Our target is holo-[acyl-carrier-protein] synthase from Actinomycetes.

Here is its sequence: MTRLGVDVLGVDELSALLNRPWFRRFVYAEEEIATAADFGPTRAQEFLAGRFAGKEAVIKVLRLGVRAGVTPAQIAILRDPDGFPSVRLRGGAALRAAQLNIGAVHLSLAHKGNLVVAVAVATDAAEL

And here is the starting nanobody, numbered straight along the chain: EVQLVESGGGLVQAGGSLRLSCVASGINSPVLILAWYRQPPGNERDWVATIWMWNDEVADSVKGRFTVSRDNAKNTLYLQMNSLEPEDTATYYCWDFDSGIWGQGTLVTVSS

Structure prediction before any mutation:
Amino acid sequence: MTRLGVDVLGVDELSALLNRPWFRRFVYAEEEIATAADFGPTRAQEFLAGRFAGKEAVIKVLRLGVRAGVTPAQIAILRDPDGFPSVRLRGGAALRAAQLNIGAVHLSLAHKGNLVVAVAVATDAAEL
Amino acid sequence: EVQLVESGGGLVQAGGSLRLSCVASGINSPVLILAWYRQPPGNERDWVATIWMWNDEVADSVKGRFTVSRDNAKNTLYLQMNSLEPEDTATYYCWDFDSGIWGQGTLVTVSS
């Protein structure tokens, strides 16, 4: 079974939320925050908005119920050796993927002007 | 300060419907980020449904029977509960992610 999730976000839509300490801790993995800290303010905002859109697309694929203990931070969007987004699921997000028999989630991001678009595709776990 | 007030609970026969409301005040976020939890008698609180940013989801145990929605203009979160079962008997609480504040709860009793 193939599952898709799409999210479209204006880069500036998160500005107020990104200033809230709970939002950053709840939404972002440590690796994502560390990467953003190496950027200037404009690039950091664009980066964090892109990661948020990616997480939203993955949340739709997983039908993830965000709650205490099950957070978007558990959807870590890292970089593979070629620099492309690579999704690593952790904690409650990983448990949800296993519940749905999802083996991998693939992600692509695109930017145009103020907009970011994220597309997530899930593939089933391989049979042995 | 954030305040959450639930309403709409009551006694209903199995198979019936109820609509719960949670009115939020003191919210300074542009988007309501709220959840429904329930506490059955003698048990811990269980997650029921979340409105997260532009997404919503319900617990698998109530999928197809419960729907969560919101009206940002009224700062109100709703829980539409259909095909109610005795196992749905609980106090239902609204919870705000940002502040961590709980409402006082509204009791739902489903009789067989």
């Amino acid at each position: 079974m193939t599952r898709l999730g799409v999210d479209v976000l204006g880069v500036d839509e998160l500005s107020a939320l990104l200033n809230r300490p709970w939002f950053r801790r709840f939404v972002y993995a440590e690796e994502e925050i560390a990467t953003a800290a190496d950027f200037g303010p404009t690039r950091a905002q664009e980066f964090l908005a892109g990661r948020f859109a990616g997480k939203e697309a993955v949340i739709k694929v997983l039908r993830l119920g965000v709650r205490a203990g099950v957070t978007p931070a558990q959807i870590a969007i890292l970089r593979d050796p070629d620099g492309f987004p690579s999704v690593r699921l952790r904690g409650g997000a990983a448990l949800r993927a296993a519940q749905l028999n999802i083996g991998a989630v693939h992600l692509s991001l695109a930017h145009k002007g103020n907009l970011v678009v994220a597309v997530a595709v899930a593939t089933d776990a391989a049979e042995l | 300060e954030v305040q959450l007030v639930e309403s709409g609970g009551g006694l209903v026969q199995a198979g019936g419907s109820l609509r719960l409301s949670c009115v939020a005040s003191g919210i300074n976020s542009p988007v309501l980020i709220l959840a429904w939890y329930r506490q059955p008698p003698g048990n811990e609180r269980d997650w029921v449904a979340t409105i997260w940013m532009w997404n919503d989801e319900v617990a698998d145990s109530v999928k197809g029977r419960f729907t969560v929605s919101r009206d940002n203009a009224k700062n109100t979160l709703y829980l539409q509960m259909n095909s109610l079962e005795p196992e749905d008997t609980a106090t239902y609480y609204c919870w705000d992610f940002d502040s961590g504040i709980w409402g006082q709860g509204t009791l739902v009793t489903v009789s067989s």

Every structure and binding effect we discuss is a computed prediction, not a measurement.

We begin with S29E in the binder's CDR1, where Ser29 only grazes the target's Leu17 and Arg20. The predicted verdict is that binding worsens. Glu29 does form a salt bridge with Arg20, and binder Glu57 gains one with target Arg63, so the contacts don't explain the loss. We keep the starting design as the running best.

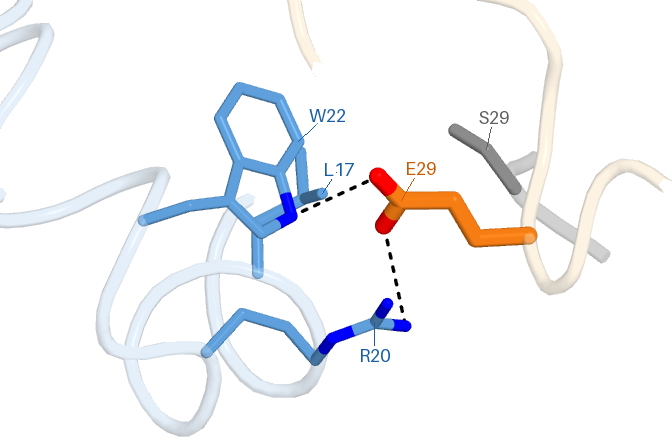
S29E near target Leu17, Arg20 and Trp22, with the old side chain gray, the new one orange and target residues blue. Throughout, dashed lines are the polar contacts of just the one model drawn; some don't hold up in repeat predictions, and the text doesn't count them.

Now take E57D in CDR2. The binder's Glu57 lies against a target loop, at Arg63, Leu64 and Gly65. When we model the substitution, it hurts binding. Aspartate keeps the charge but is a carbon shorter, and it hardly reaches the loop. Binder Met53 picks up target Phe23, but that apparently doesn't compensate, so glutamate stays.

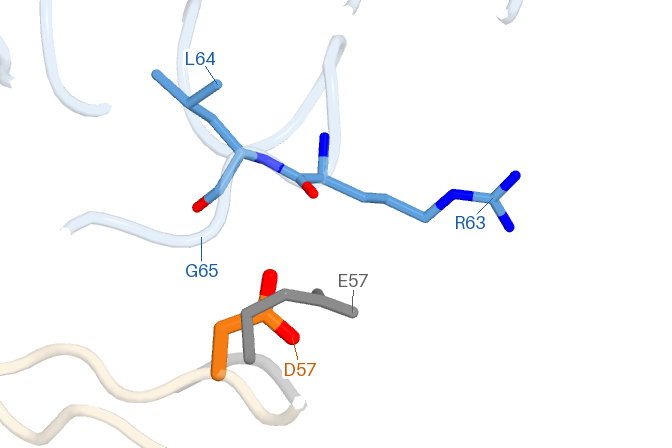
E57D beside target Arg63, Leu64 and Gly65.

Nearby we try N55F. The binder's Asn55 hydrogen-bonds to Glu56 and rests against Lys60, both in a target helix. This variant comes out as sharply lowering predicted affinity. The model cannot place it with confidence, so we have no new contacts to read. Plausibly, a bulky nonpolar ring is a poor fit beside these charged side chains.

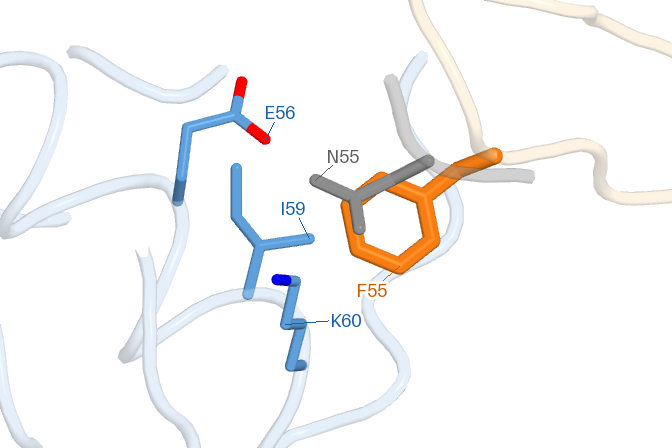
N55F with target Glu56, Ile59 and Lys60.

Next is T50D, also in CDR2. The binder's Thr50 sits against target Val66 and hydrogen-bonds to its backbone. Computed affinity turns out far lower, and no reliable arrangement of the complex emerges. My inference is that aspartate, being charged and lacking a hydroxyl, cannot donate the same hydrogen bond.

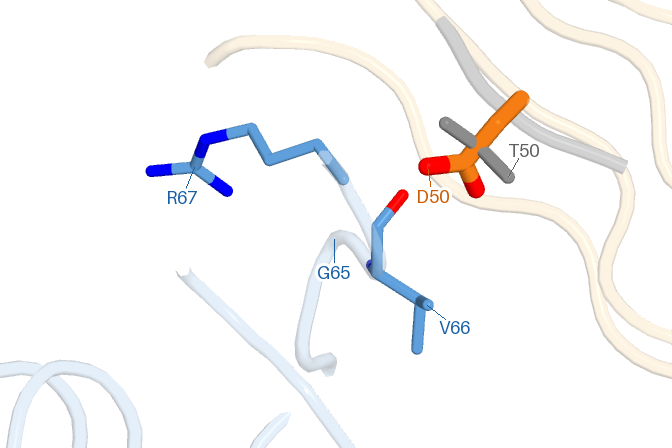
T50D laid onto the earlier design's pose, with target Gly65, Val66 and Arg67.

Consider W52E. The binder's Trp52, in CDR2, nestles among the target's Phe26, Val27, Phe52, Val66 and Pro72, and hydrogen-bonds to its Glu56. Given this substitution, the binder is expected to bind much worse. Again, there is no trustworthy pose. We have probably emptied a hydrophobic pocket and brought a negative charge toward Glu56 in the same stroke.

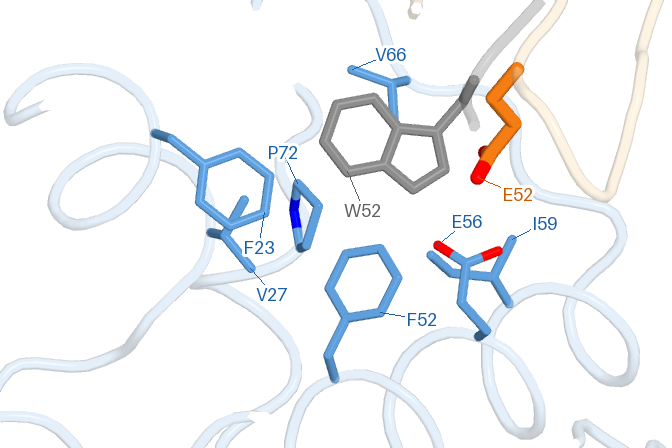
W52E among target Phe23, Val27, Phe52, Glu56, Ile59, Val66 and Pro72.

Back in CDR1, we have N28S. The binder's Asn28 uses its backbone to hydrogen-bond to Arg20, in a target loop. The verdict here is that predicted binding holds about steady. Ser28 preserves that bond and adds a side-chain hydrogen bond to Arg20, which seems to be worth little. We stay with the starting design.

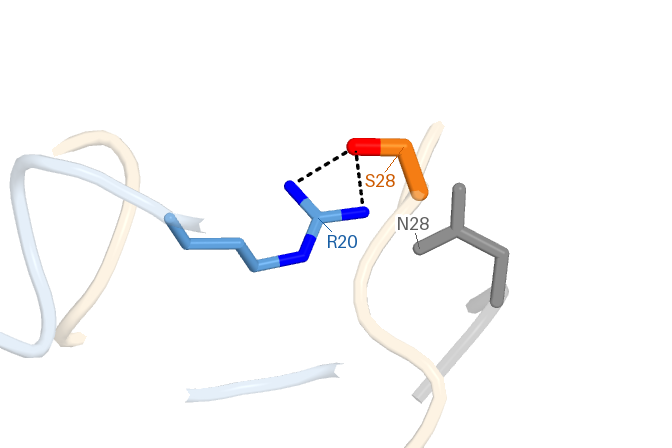
N28S next to target Arg20.

What about M53L? The binder's Met53, in CDR2, touches the target's Leu17 and Phe52. In the prediction, the substitution neither helps nor hurts appreciably. Leu53 keeps Phe52 and trades Leu17 for Phe23. Elsewhere, binder Trp54 reaches target Leu14, and binder Glu57 and Asp60 form salt bridges with target Arg63, all for no net gain. Either hydrophobic side chain seems to serve, and we keep methionine.

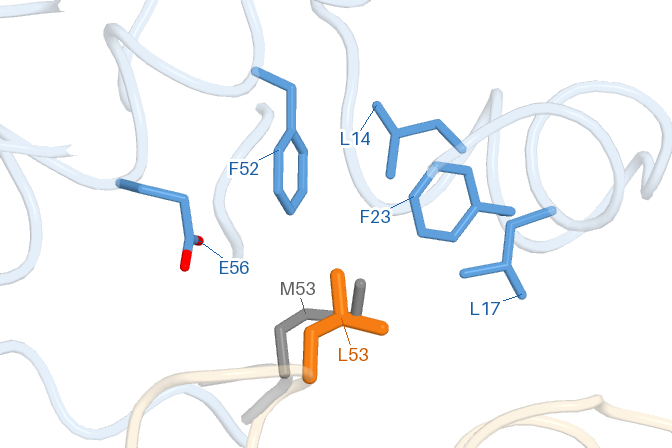
M53L with target Leu14, Leu17, Phe23, Phe52 and Glu56.

We return to the binder's Asn55, with its hydrogen bond to target Glu56 and its contact with Lys60, for N55D. This variant is predicted to roughly preserve affinity. Asp55 loses those contacts and sits near the like charge of Glu56, so the contacts don't account for its being tolerated. Set beside phenylalanine, it suggests that being small and polar matters more than that particular bond. Asparagine stays.

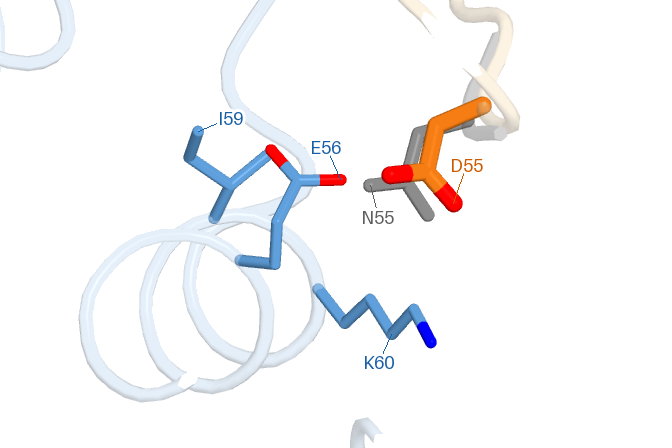
N55D with target Glu56, Ile59 and Lys60.

Over in CDR3, we try D98E. The binder's Asp98 leans on the target's Arg20 and Trp22 and makes a salt bridge with the arginine. Predicted affinity turns out higher. Glu98 keeps the salt bridge and the contact with Trp22, and now hydrogen-bonds to that tryptophan as well. The extra carbon probably lets the carboxylate serve both partners. This becomes the running best.

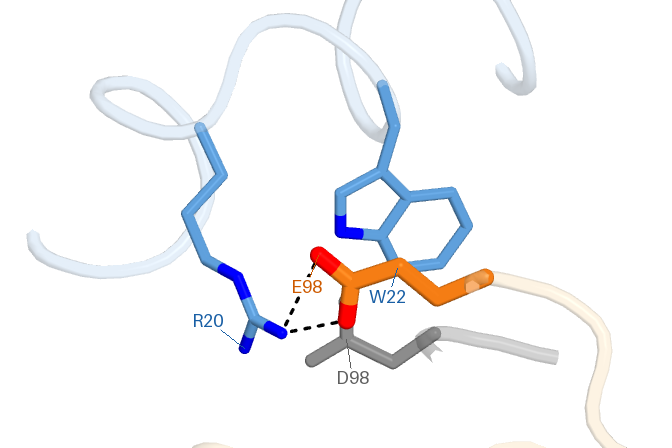
D98E with target Arg20 and Trp22.

On that background comes F97Q, right next door. The binder's Phe97 lies against the target's Phe26, Val66 and Arg67. With this substitution, the binder will likely bind about as well as before. Gln97 contacts Trp22 and Phe26 and hydrogen-bonds to the backbone of Ala68, while binder Ile33 also meets Phe26. These gains may offset the lost ring, but we don't carry the substitution forward.

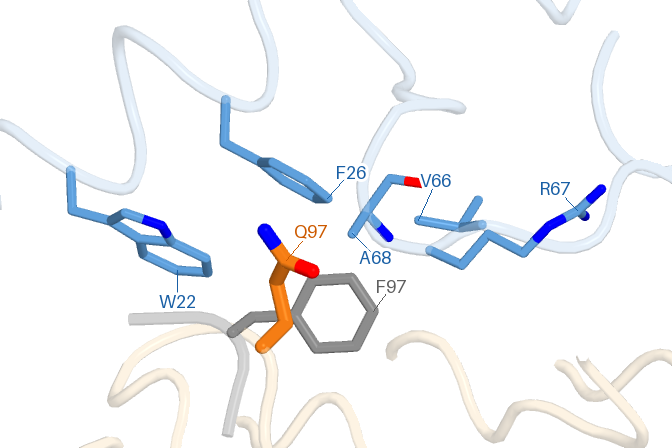
F97Q among target Trp22, Phe26, Val66, Arg67 and Ala68.

Now W54K, in CDR2. In the running best, Trp54 makes hydrophobic contact with the target's Leu9, Leu14 and Phe52. The computed verdict is that binding improves. Lys54 forms salt bridges with Asp7, on a target strand, and Glu13, on a helix. It also hydrogen-bonds to the backbone of Val8, and its own backbone bonds to Glu56. Binder Asn55, meanwhile, settles against target Ile59.

Notice that the tryptophan's contacts made this look like a hydrophobic spot, yet acidic residues were within reach. A long, positively charged side chain apparently makes better use of them. The running best now carries both D98E and W54K.

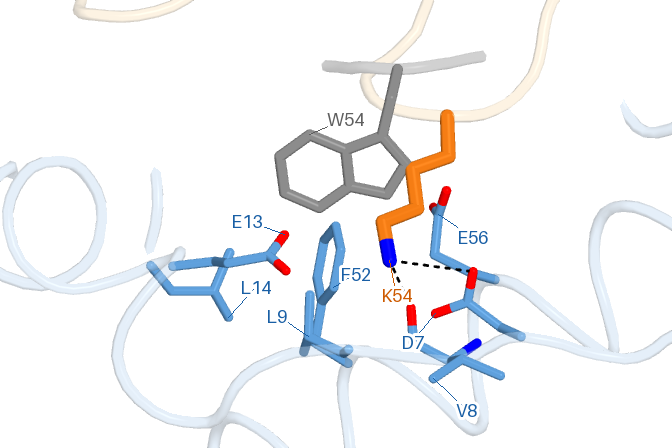
W54K with target Asp7, Val8, Leu9, Glu13, Leu14, Phe52 and Glu56.

Let's look at V31I in CDR1, where the binder's Val31 just brushes target Leu17. Modelled against the running best, it hurts binding. Ile31 finds no lasting contact with the target. Binder Trp52 gains target Phe52, but binder Pro30 leaves Leu17, and the backbone bonds from binder Asn28 to Arg20 and from Lys54 to Glu56 disappear. Perhaps the added bulk nudges the loops out of position. We keep valine.

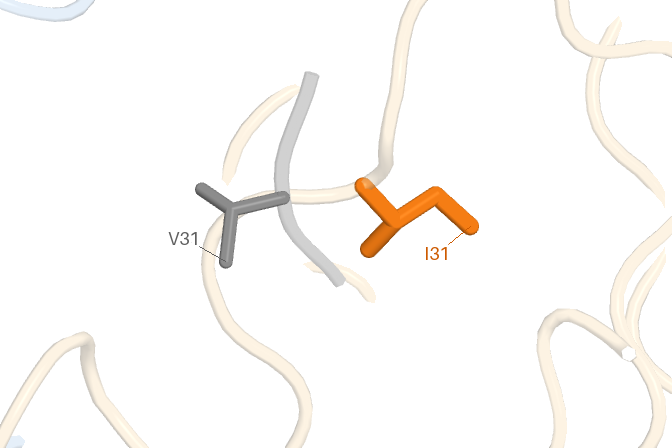
V31I, with the old binder laid onto the new pose and no target residue close enough to draw.

With T50I we revisit the binder's Thr50, which touches target Val66 and bonds to its backbone. This variant is predicted to lower affinity severely, and the model offers no dependable pose. Isoleucine is branched like threonine and should suit a valine neighbor, but it is larger and has no hydroxyl. Together with aspartate, it points to a need for a small hydrogen-bond donor here.

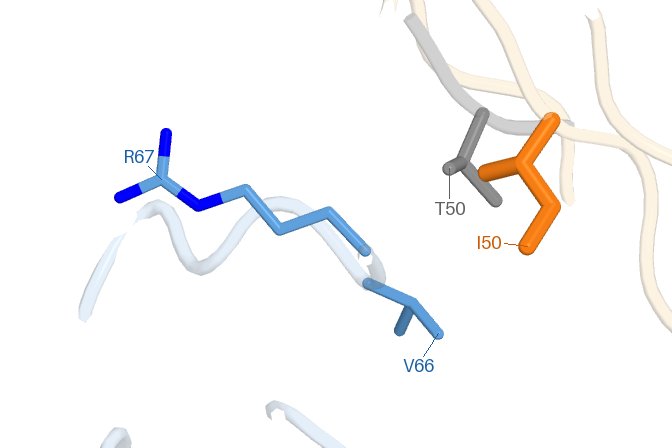
T50I beside target Val66 and Arg67.

Then there is S29L, at the binder serine that skims the target's Leu17 and Arg20. Modelled affinity turns out essentially unchanged. Leu29 makes fuller contact with both residues, but covering this patch seems to earn little, so the running best stands.

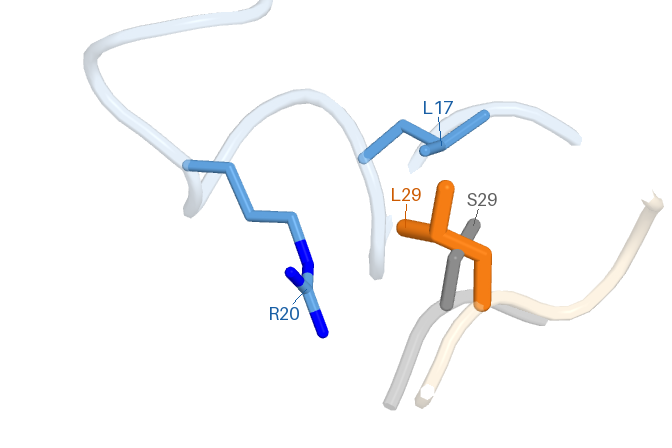
S29L with target Leu17 and Arg20.

One position back is N28D, where the backbone of the binder's Asn28 bonds to target Arg20. Given aspartate, the binder is expected to bind much as it did. The backbone bond survives, and no salt bridge appears despite the nearby arginine. As with serine, the side chain probably matters little because the main chain makes the contact. We leave asparagine in place.

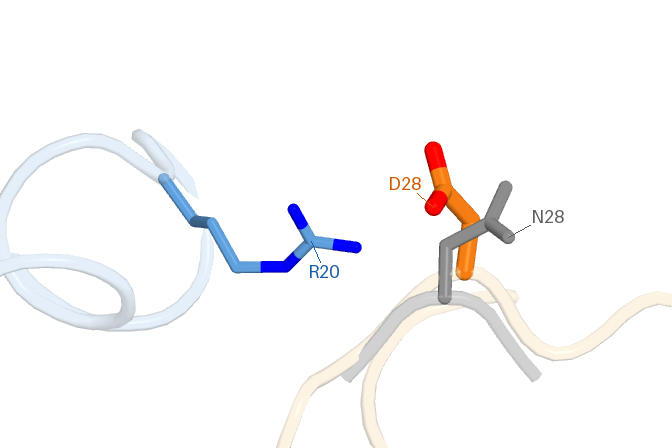
N28D next to target Arg20.

Now consider K54L. The binder's Lys54 pairs with the target's Asp7 and Glu13 and hydrogen-bonds with Val8 and Glu56. The predicted verdict is that binding worsens greatly. Leu54 holds no stable contact with the target, and the effects spread. Binder Asn28 and Glu98 each lose a contact with target Arg20, and binder Trp52 loses its bond to Glu56, though it gains Phe52. Leucine presumably offers neither lysine's charge nor tryptophan's broad surface. Lysine stays.

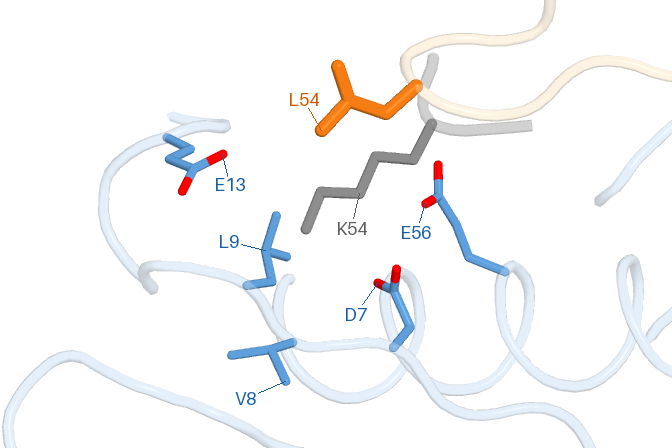
K54L with target Asp7, Val8, Leu9, Glu13 and Glu56.

We turn to S29Y, again replacing the binder serine that lightly touches target Leu17 and Arg20. By our prediction, it makes little difference to binding. Tyr29 rests on Arg20, but binder Asn28 loses its bond to that arginine, and binder Glu98 loses its packing there and its hydrogen bond to target Trp22. The gain and losses may roughly cancel, and we keep serine.

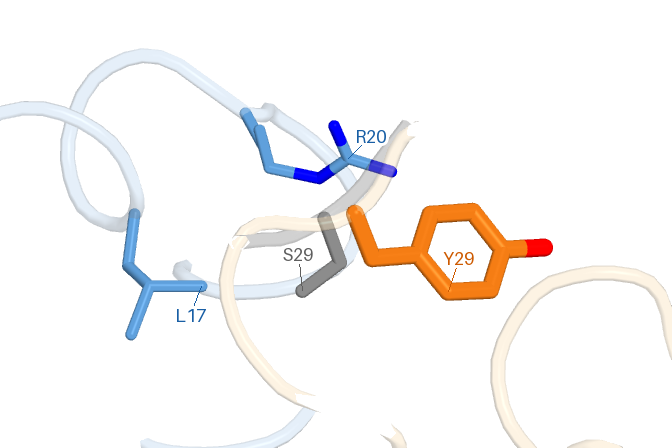
S29Y with target Leu17 and Arg20.

So the best design overall combines W54K and D98E. It has a confidently modelled interface and is predicted to bind far better than the starting nanobody.

Here is its sequence: EVQLVESGGGLVQAGGSLRLSCVASGINSPVLILAWYRQPPGNERDWVATIWMKNDEVADSVKGRFTVSRDNAKNTLYLQMNSLEPEDTATYYCWDFESGIWGQGTLVTVSS

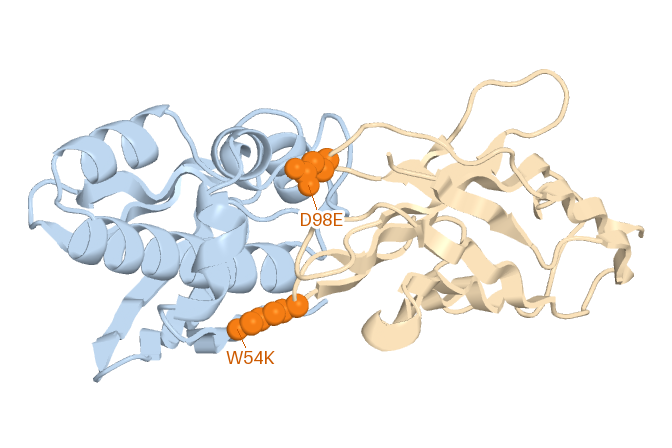
The whole final complex, with the target pale blue, the binder pale orange and the side chains that differ from the start as orange spheres.

What does this target want from a binder? The predictions favor an interface carried mainly by CDR2. That means threonine at binder position 50 to bond with the backbone of target Val66, tryptophan at 52 to fill the hydrophobic pocket and reach Glu56, and lysine at 54 to pair with Asp7 and Glu13. Around these, they favor a hydrophobic residue at 53, a small polar one at 55, and the reach of glutamate at 57. In CDR3, they prefer glutamate at 98, engaging the target's Arg20 and Trp22.

Binder positions 28 and 97 tolerate the alternatives tried, and 29 accepts leucine or tyrosine, all without predicted benefit. The models argue against replacing the binder's Thr50 with aspartate or isoleucine, putting an acid at 52, leucine at 54 or phenylalanine at 55, shortening Glu57, or enlarging Val31. And as glutamate at 29 shows, a new salt bridge alone is no reason to expect tighter binding.